Mutational analysis of a minibinder against a CinA C-terminal domain-containing protein

The binder covered a largely helical surface of a CinA C-terminal domain-containing protein from Lactobacillales, together with a neighboring loop and strand. On this surface, a hydrophobic patch built around a tryptophan lay among glutamates, neutral polar residues and an arginine.

Target sequence: MTLEETLVNELLSRHITITAAESLTAGEFQSTLGNVPGVSEVFEGGFVTYSNQVKEQLLQIPSEVIDENGVVSEPTAIWMANQARSIMNKDLGVSFTGVAGPDTLEGDPAGTVWIGIAYGTQYTYAKQFHFTGDRNQIRAAAVKAGLEMALDMIHRY

Starting minibinder, 94 residues: MDEKVLNAKDFRPYYEEIKDELAKFLSQPLTNETARKLARFMKKKGYSLEKINQILMYIAFHYARKNGIKSTGIEVRLDDDGDVYVDIKFSNEQ

The predicted pose of the binder on its target:
Amino acid sequence: MTLEETLVNELLSRHITITAAESLTAGEFQSTLGNVPGVSEVFEGGFVTYSNQVKEQLLQIPSEVIDENGVVSEPTAIWMANQARSIMNKDLGVSFTGVAGPDTLEGDPAGTVWIGIAYGTQYTYAKQFHFTGDRNQIRAAAVKAGLEMALDMIHRY
Amino acid sequence: MDEKVLNAKDFRPYYEEIKDELAKFLSQPLTNETARKLARFMKKKGYSLEKINQILMYIAFHYARKNGIKSTGIEVRLDDDGDVYVDIKFSNEQ
């Protein structure tokens, strides 16, 4: 089974719902979930928040979080995941913020990605990754890591 | 002025409503005991766990930034008695 098939089957069997907030990955994580038949029972939709303004407006992230910490950061990734989960009223939120390249952002080189997880209000964290490759390879690596982090989270609970 | 920035409005009215209790909280170290007291106060004011979690996230990450803390984990839930339980974990592990 593919990684996304494994994740969706686990979500279905455990009755866990999922949403996402995507910046650099631009909807690729959610599209990957959409490849799995039956996913609509656990995934109703999510967010593509490519700009700071859209993160603030749609996800209700305080502007101070982004202004003080940067858009590619642990707090921003966690806020993105939590706000997506909260607004969509889902169990699990997954977020992606980072630098797809080729240019740097906020002093971070291409491939710098924070992926956030929020499982209820009970467990929130983020991990930083340094992927290599071109823009599309960085996005694809981030999606794979997000699927792995989501699967790891639900296995812990 | 553009009033469409809803996320700022969602947090600032709540902060203004609790600012005296927040000031008492911020006059002492951020510990699980002090965080739980603030959370219980917010619960009594009618705040949902979602809003309590968001406020604590904001405060905890602000505290972590000011104190050079590298990793922050937050848990907010109801205990068996229906009271708010809070656990904030700070780590400087590299």

All structures and changes in binding were computed, and none was measured experimentally.

In the starting model, the binder's fourth helix laid M57, Y58 and F61 across target P62, V65, P75, I78 and W79. Binder E50, N53 and Q54 added polar contacts, while V76 in the first strand hydrogen-bonded through its backbone to target T121. Each candidate was made from, and compared with, the best design so far, called the baseline.

The first candidate, N7H+E50Q, was strongly disfavored by the calculation. Binder N7 had rested against target Q60, and E50 had formed a salt bridge with target R85 and a hydrogen bond with S86. The mutant could not be placed reliably. Losing the charge opposite R85 was a plausible cause, although neither mutation was tested alone.

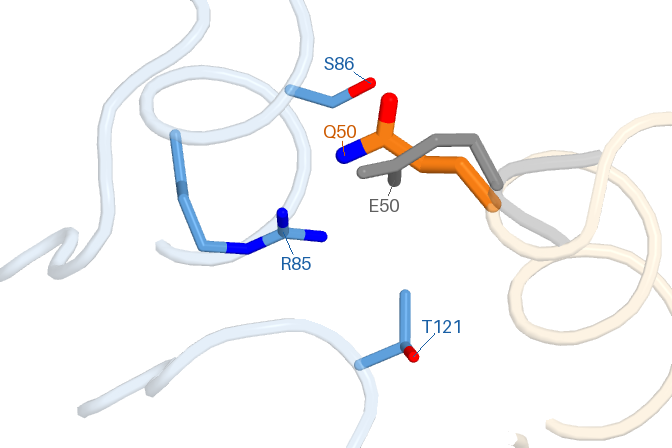
E50Q overlaid on the baseline pose, with the old side chain in gray, the new one in orange, and target R85, S86 and T121 in blue. Each close-up shows one of several predicted models, with close polar atoms joined by dashes; a bond that most other predictions lack is treated as absent in the text.

Y58V+R65E scored far below the baseline. Binder Y58 had covered target P62, E64, V65 and W79, and R65 had leaned on target E68. No dependable binding mode emerged. Valine may have left the hydrophobic patch underfilled, or the new glutamate may have repelled E68.

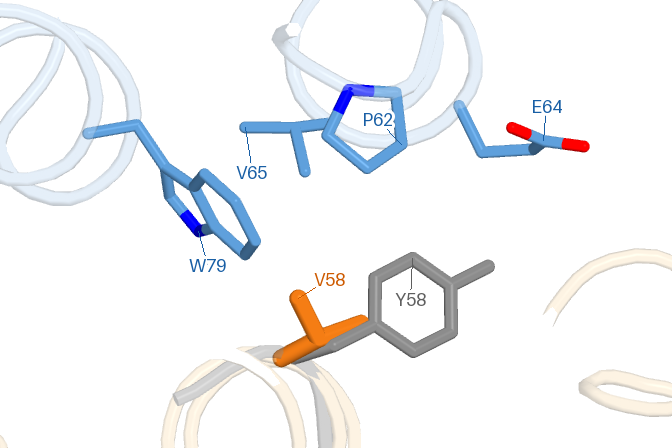
Y58V overlaid on the baseline pose, beside target P62, E64, V65 and W79.

For F61Y, the predicted effect was negative. The binder's phenylalanine had sat against target E74, P75 and I78, whereas the mutant's placement was uncertain. The added hydroxyl may have been hard to accommodate in this partly nonpolar site.

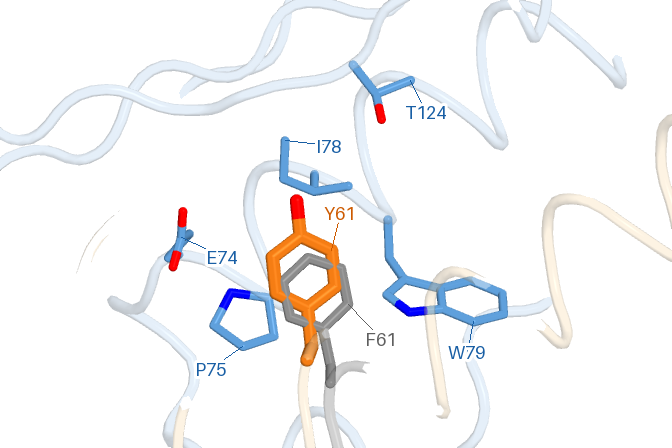
F61Y among target E74, P75, I78, W79 and T124.

With S71H, computed binding went up sharply. Serine in the binder's first strand had only grazed target E74, but histidine packed against it and formed a hydrogen bond, probably because of its longer reach. Binder F61 also gained contact with target W79, and binder R77 with target Q122. This candidate became the baseline.

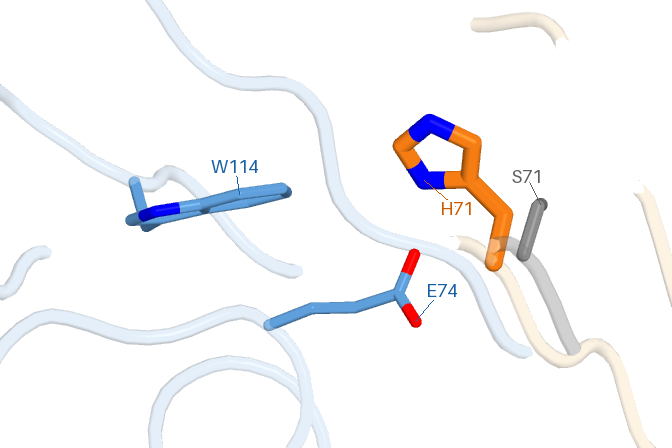
S71H with target E74 and W114.

R65V had a large negative predicted effect. The binder's arginine had lain along target E68 and hydrogen-bonded to its backbone, while valine merely brushed target N69. This acidic edge appeared to suit a long, positively charged hydrogen-bond donor.

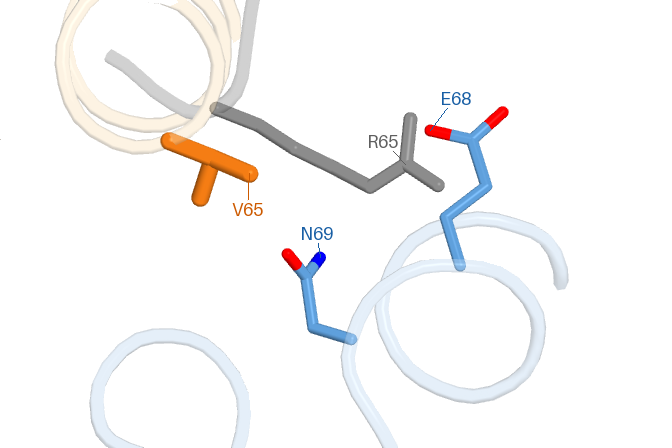
R65V near target E68 and N69.

The calculation favored E50D+N53Q. Binder D50 kept the salt bridge to target R85 but lost the hydrogen bond to S86, which now bonded to binder Q54. Glutamine at binder position 53 preserved the hydrogen bond to target N82 and the packing on T121. The same chemical groups at different lengths may have fitted this polar cluster better, though the gain could not be assigned to either mutation. Both joined S71H in the baseline.

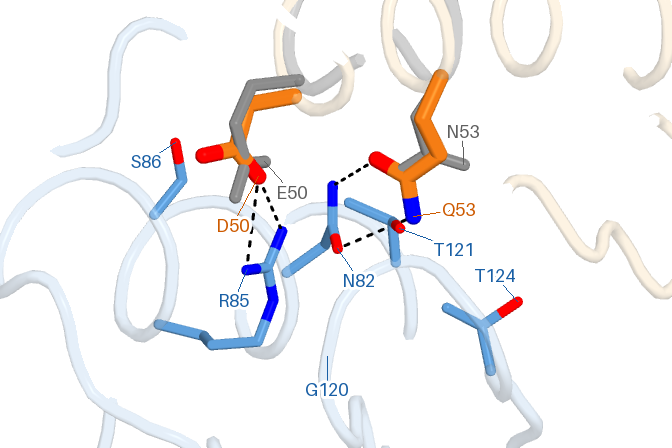
E50D+N53Q with target N82, R85, S86 and T121.

H62R+G73K scored about level with the baseline. Binder R62 turned a marginal contact with target E68 into a salt bridge, while K73, like the glycine, only skimmed the target strand around T124. Binder F11 lost contact with target W79, and binder Y58 with target V65, possibly offsetting the new ion pair. Neither mutation was kept.

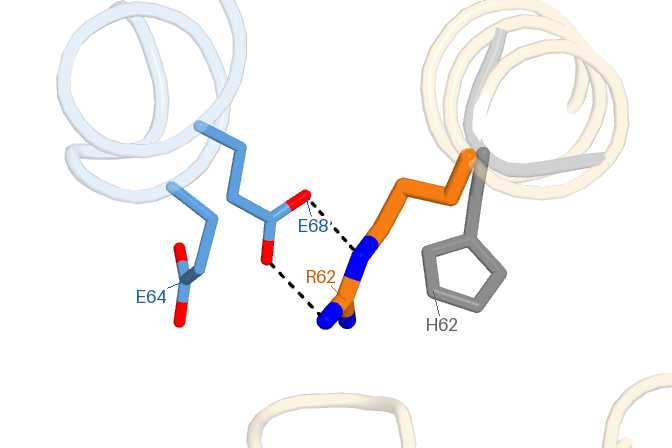
H62R beside target E64 and E68.

D87E left computed binding essentially unchanged and was not retained. Neither acid at this position in the binder's second strand made lasting contact with the target.

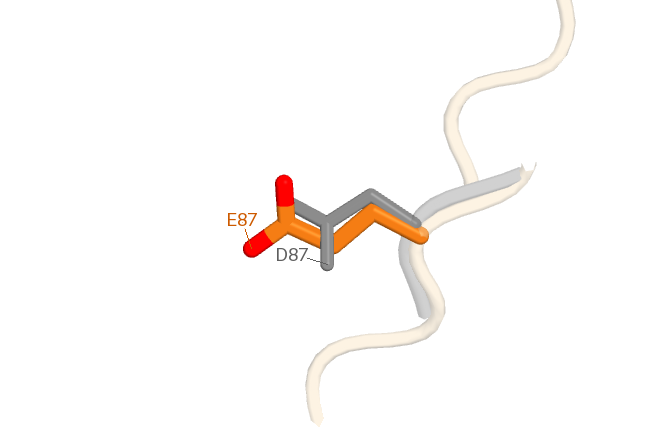
D87E, with no target residue close enough to be drawn.

Q54E+H62R was disfavored by the calculation. Binder R62 again paired with target E68. Binder E54 still packed against target W79 and Q83 but lacked glutamine's hydrogen bonds to Q83 and S86. That loss may have outweighed both the salt bridge and the new contacts made by binder D50 and Q53.

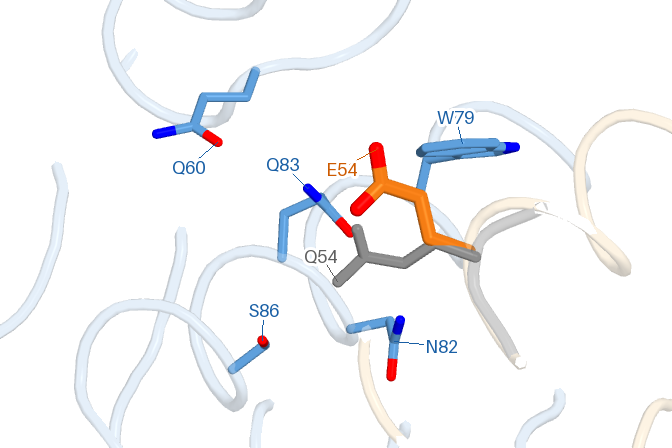
Q54E among target Q60, W79, N82, Q83 and S86.

For G73K alone, the predicted effect was neutral. Where glycine had scarcely reached target T124, lysine lay against target Y125. Hydrogen bonds also appeared from binder Q53 to the backbone of target T121, and from the backbone of binder I74 to target T124. These additions brought no evident benefit, and the baseline stood.

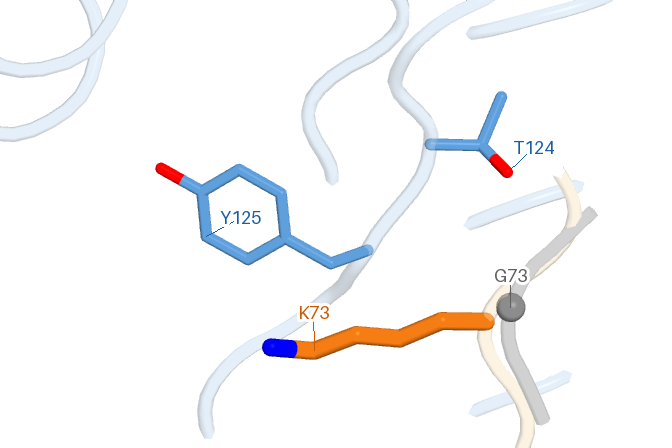
G73K next to target T124 and Y125.

L49D sent computed binding steeply down. This leucine in the binder's fourth helix had made only glancing contact with target T121, so direct contacts did not explain the result, and the mutant had no well-defined pose. A charge here may have disturbed the binder's own packing.

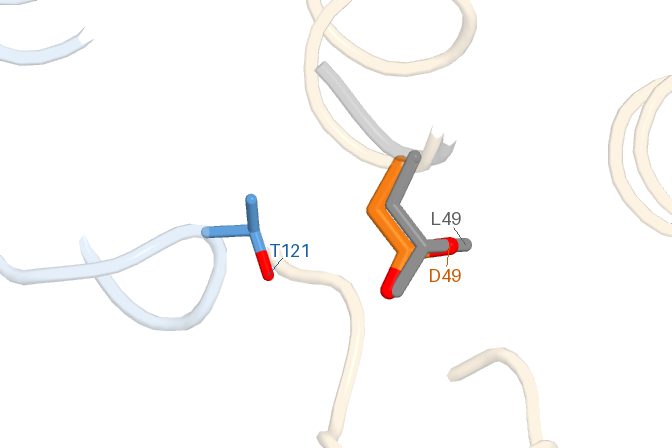
L49D near target T121.

D10L was neither favored nor disfavored by the calculation, and was set aside. Leucine in this binder loop stayed against target P62 but could not make aspartate's hydrogen bond to the backbone of target S63. Binder F11 lost its packing on target P62 and W79, and binder Y58 also lost W79. The contacts did not reveal why these losses were tolerated.

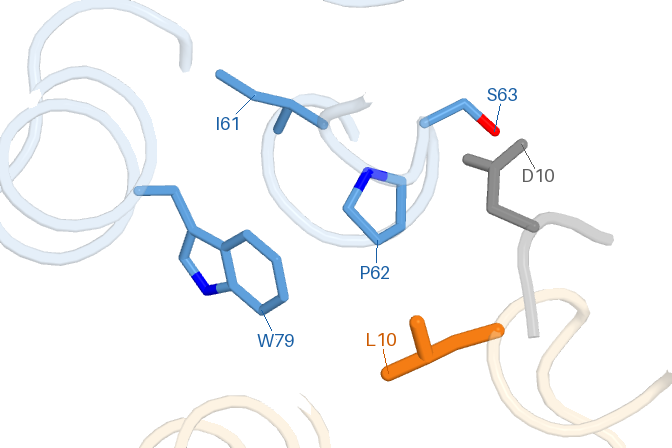
D10L with target I61, P62, S63 and W79.

K37L scored much the same as the baseline and was not carried forward. Neither lysine nor leucine at this site in the binder's third helix engaged the target consistently.

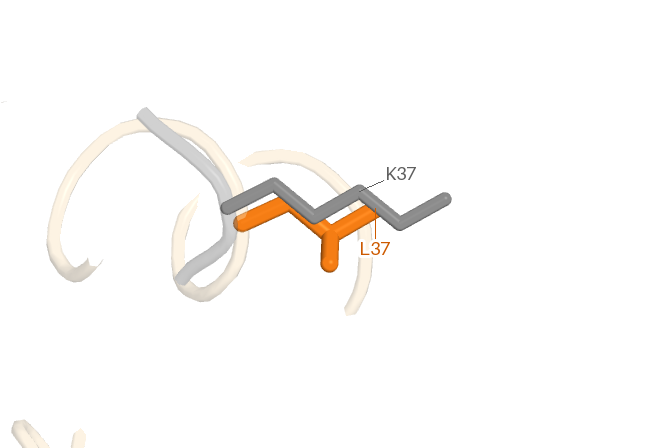
K37L, with no target residue near enough to appear.

With Q54E alone, computed binding went down. The glutamate kept contact with target W79 but lost the packing on Q83 and the hydrogen bonds to Q83 and S86. New hydrogen bonds from binder Q53 and I74 did not compensate. A charged carboxylate cannot donate hydrogen bonds as an amide does, which probably explained this result and that of Q54E+H62R.

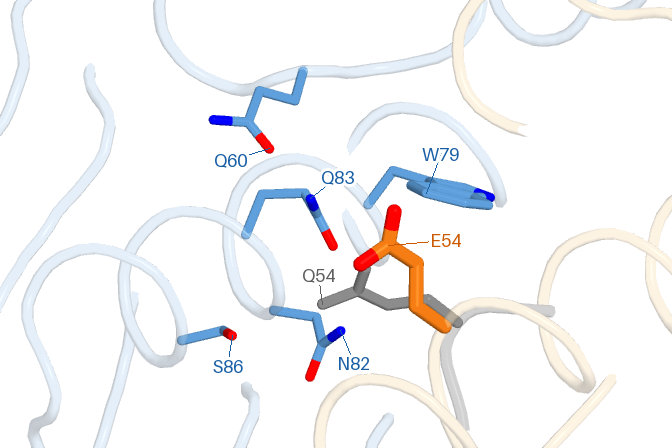
Q54E facing target Q60, W79, N82, Q83 and S86.

The predicted effect of P29E+Q54E was strongly negative. Binder E54 again retained only target W79, while loop position 29 had no persistent target contact before or after. The larger drop than with Q54E alone suggested an indirect cost of replacing proline, perhaps a looser binder loop.

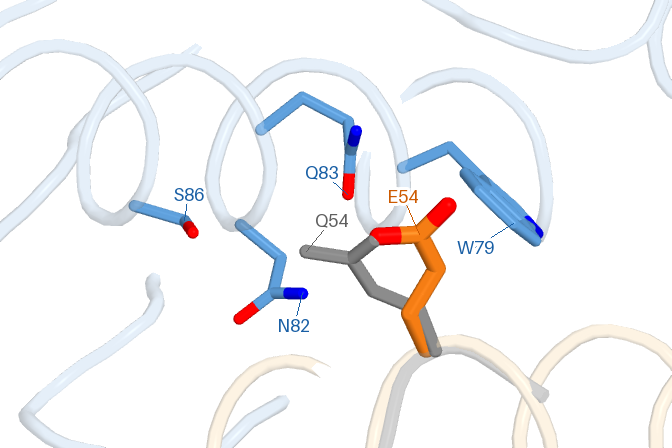
Q54E with target W79, N82, Q83 and S86.

Y58L made no appreciable difference to computed binding and was not adopted. Leucine kept tyrosine's contacts with target P62 and W79 while giving up E64 and V65, suggesting that an aromatic ring was not required here.

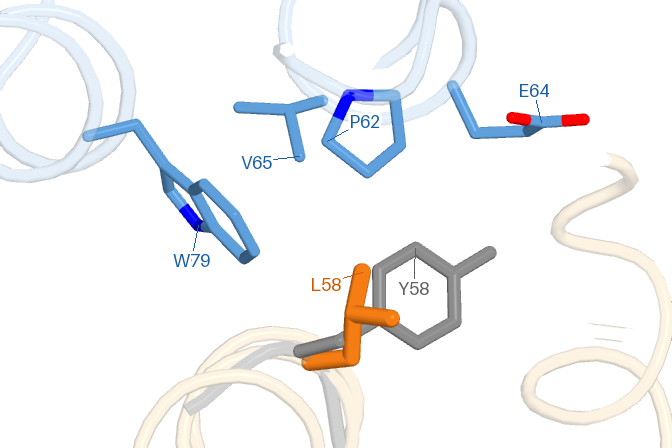
Y58L beside target P62, E64, V65 and W79.

The best design carried E50D+N53Q+S71H. It scored far above the starting minibinder, and its interface was predicted with confidence.

Final sequence: MDEKVLNAKDFRPYYEEIKDELAKFLSQPLTNETARKLARFMKKKGYSLDKIQQILMYIAFHYARKNGIKHTGIEVRLDDDGDVYVDIKFSNEQ

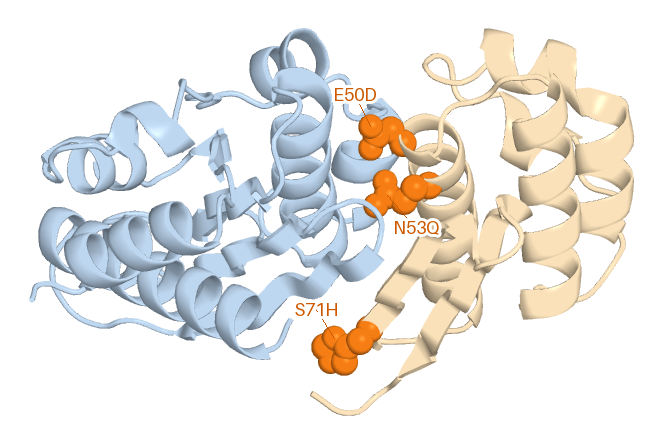
The final complex, with the target in pale blue, the binder in pale orange, and side chains that differ from the start as orange spheres.

Overall, the predictions favored a binder that covered target P62, P75, I78 and W79 with hydrophobic side chains, supplied here by F11, M57, Y58 and F61. Leucine was tolerated at binder position 58, while phenylalanine was preferred to tyrosine at 61. Around this patch, the favored binder had an acid at 50 for target R85, a glutamine at 53 for target N82, and a neutral amide at 54 for target Q83 and S86. Arginine at 65 and histidine at 71 met target E68 and E74, respectively, and the backbone of the binder's first strand hydrogen-bonded to target E74 and T121.

The calculations argued against acids at binder positions 49 and 54 and against valine at 65. N7H+E50Q, Y58V+R65E and P29E+Q54E were also disfavored as pairs. Extra contacts from binder positions 62 and 73, and the mutations at 10, 37 and 87, offered no predicted gain in binding.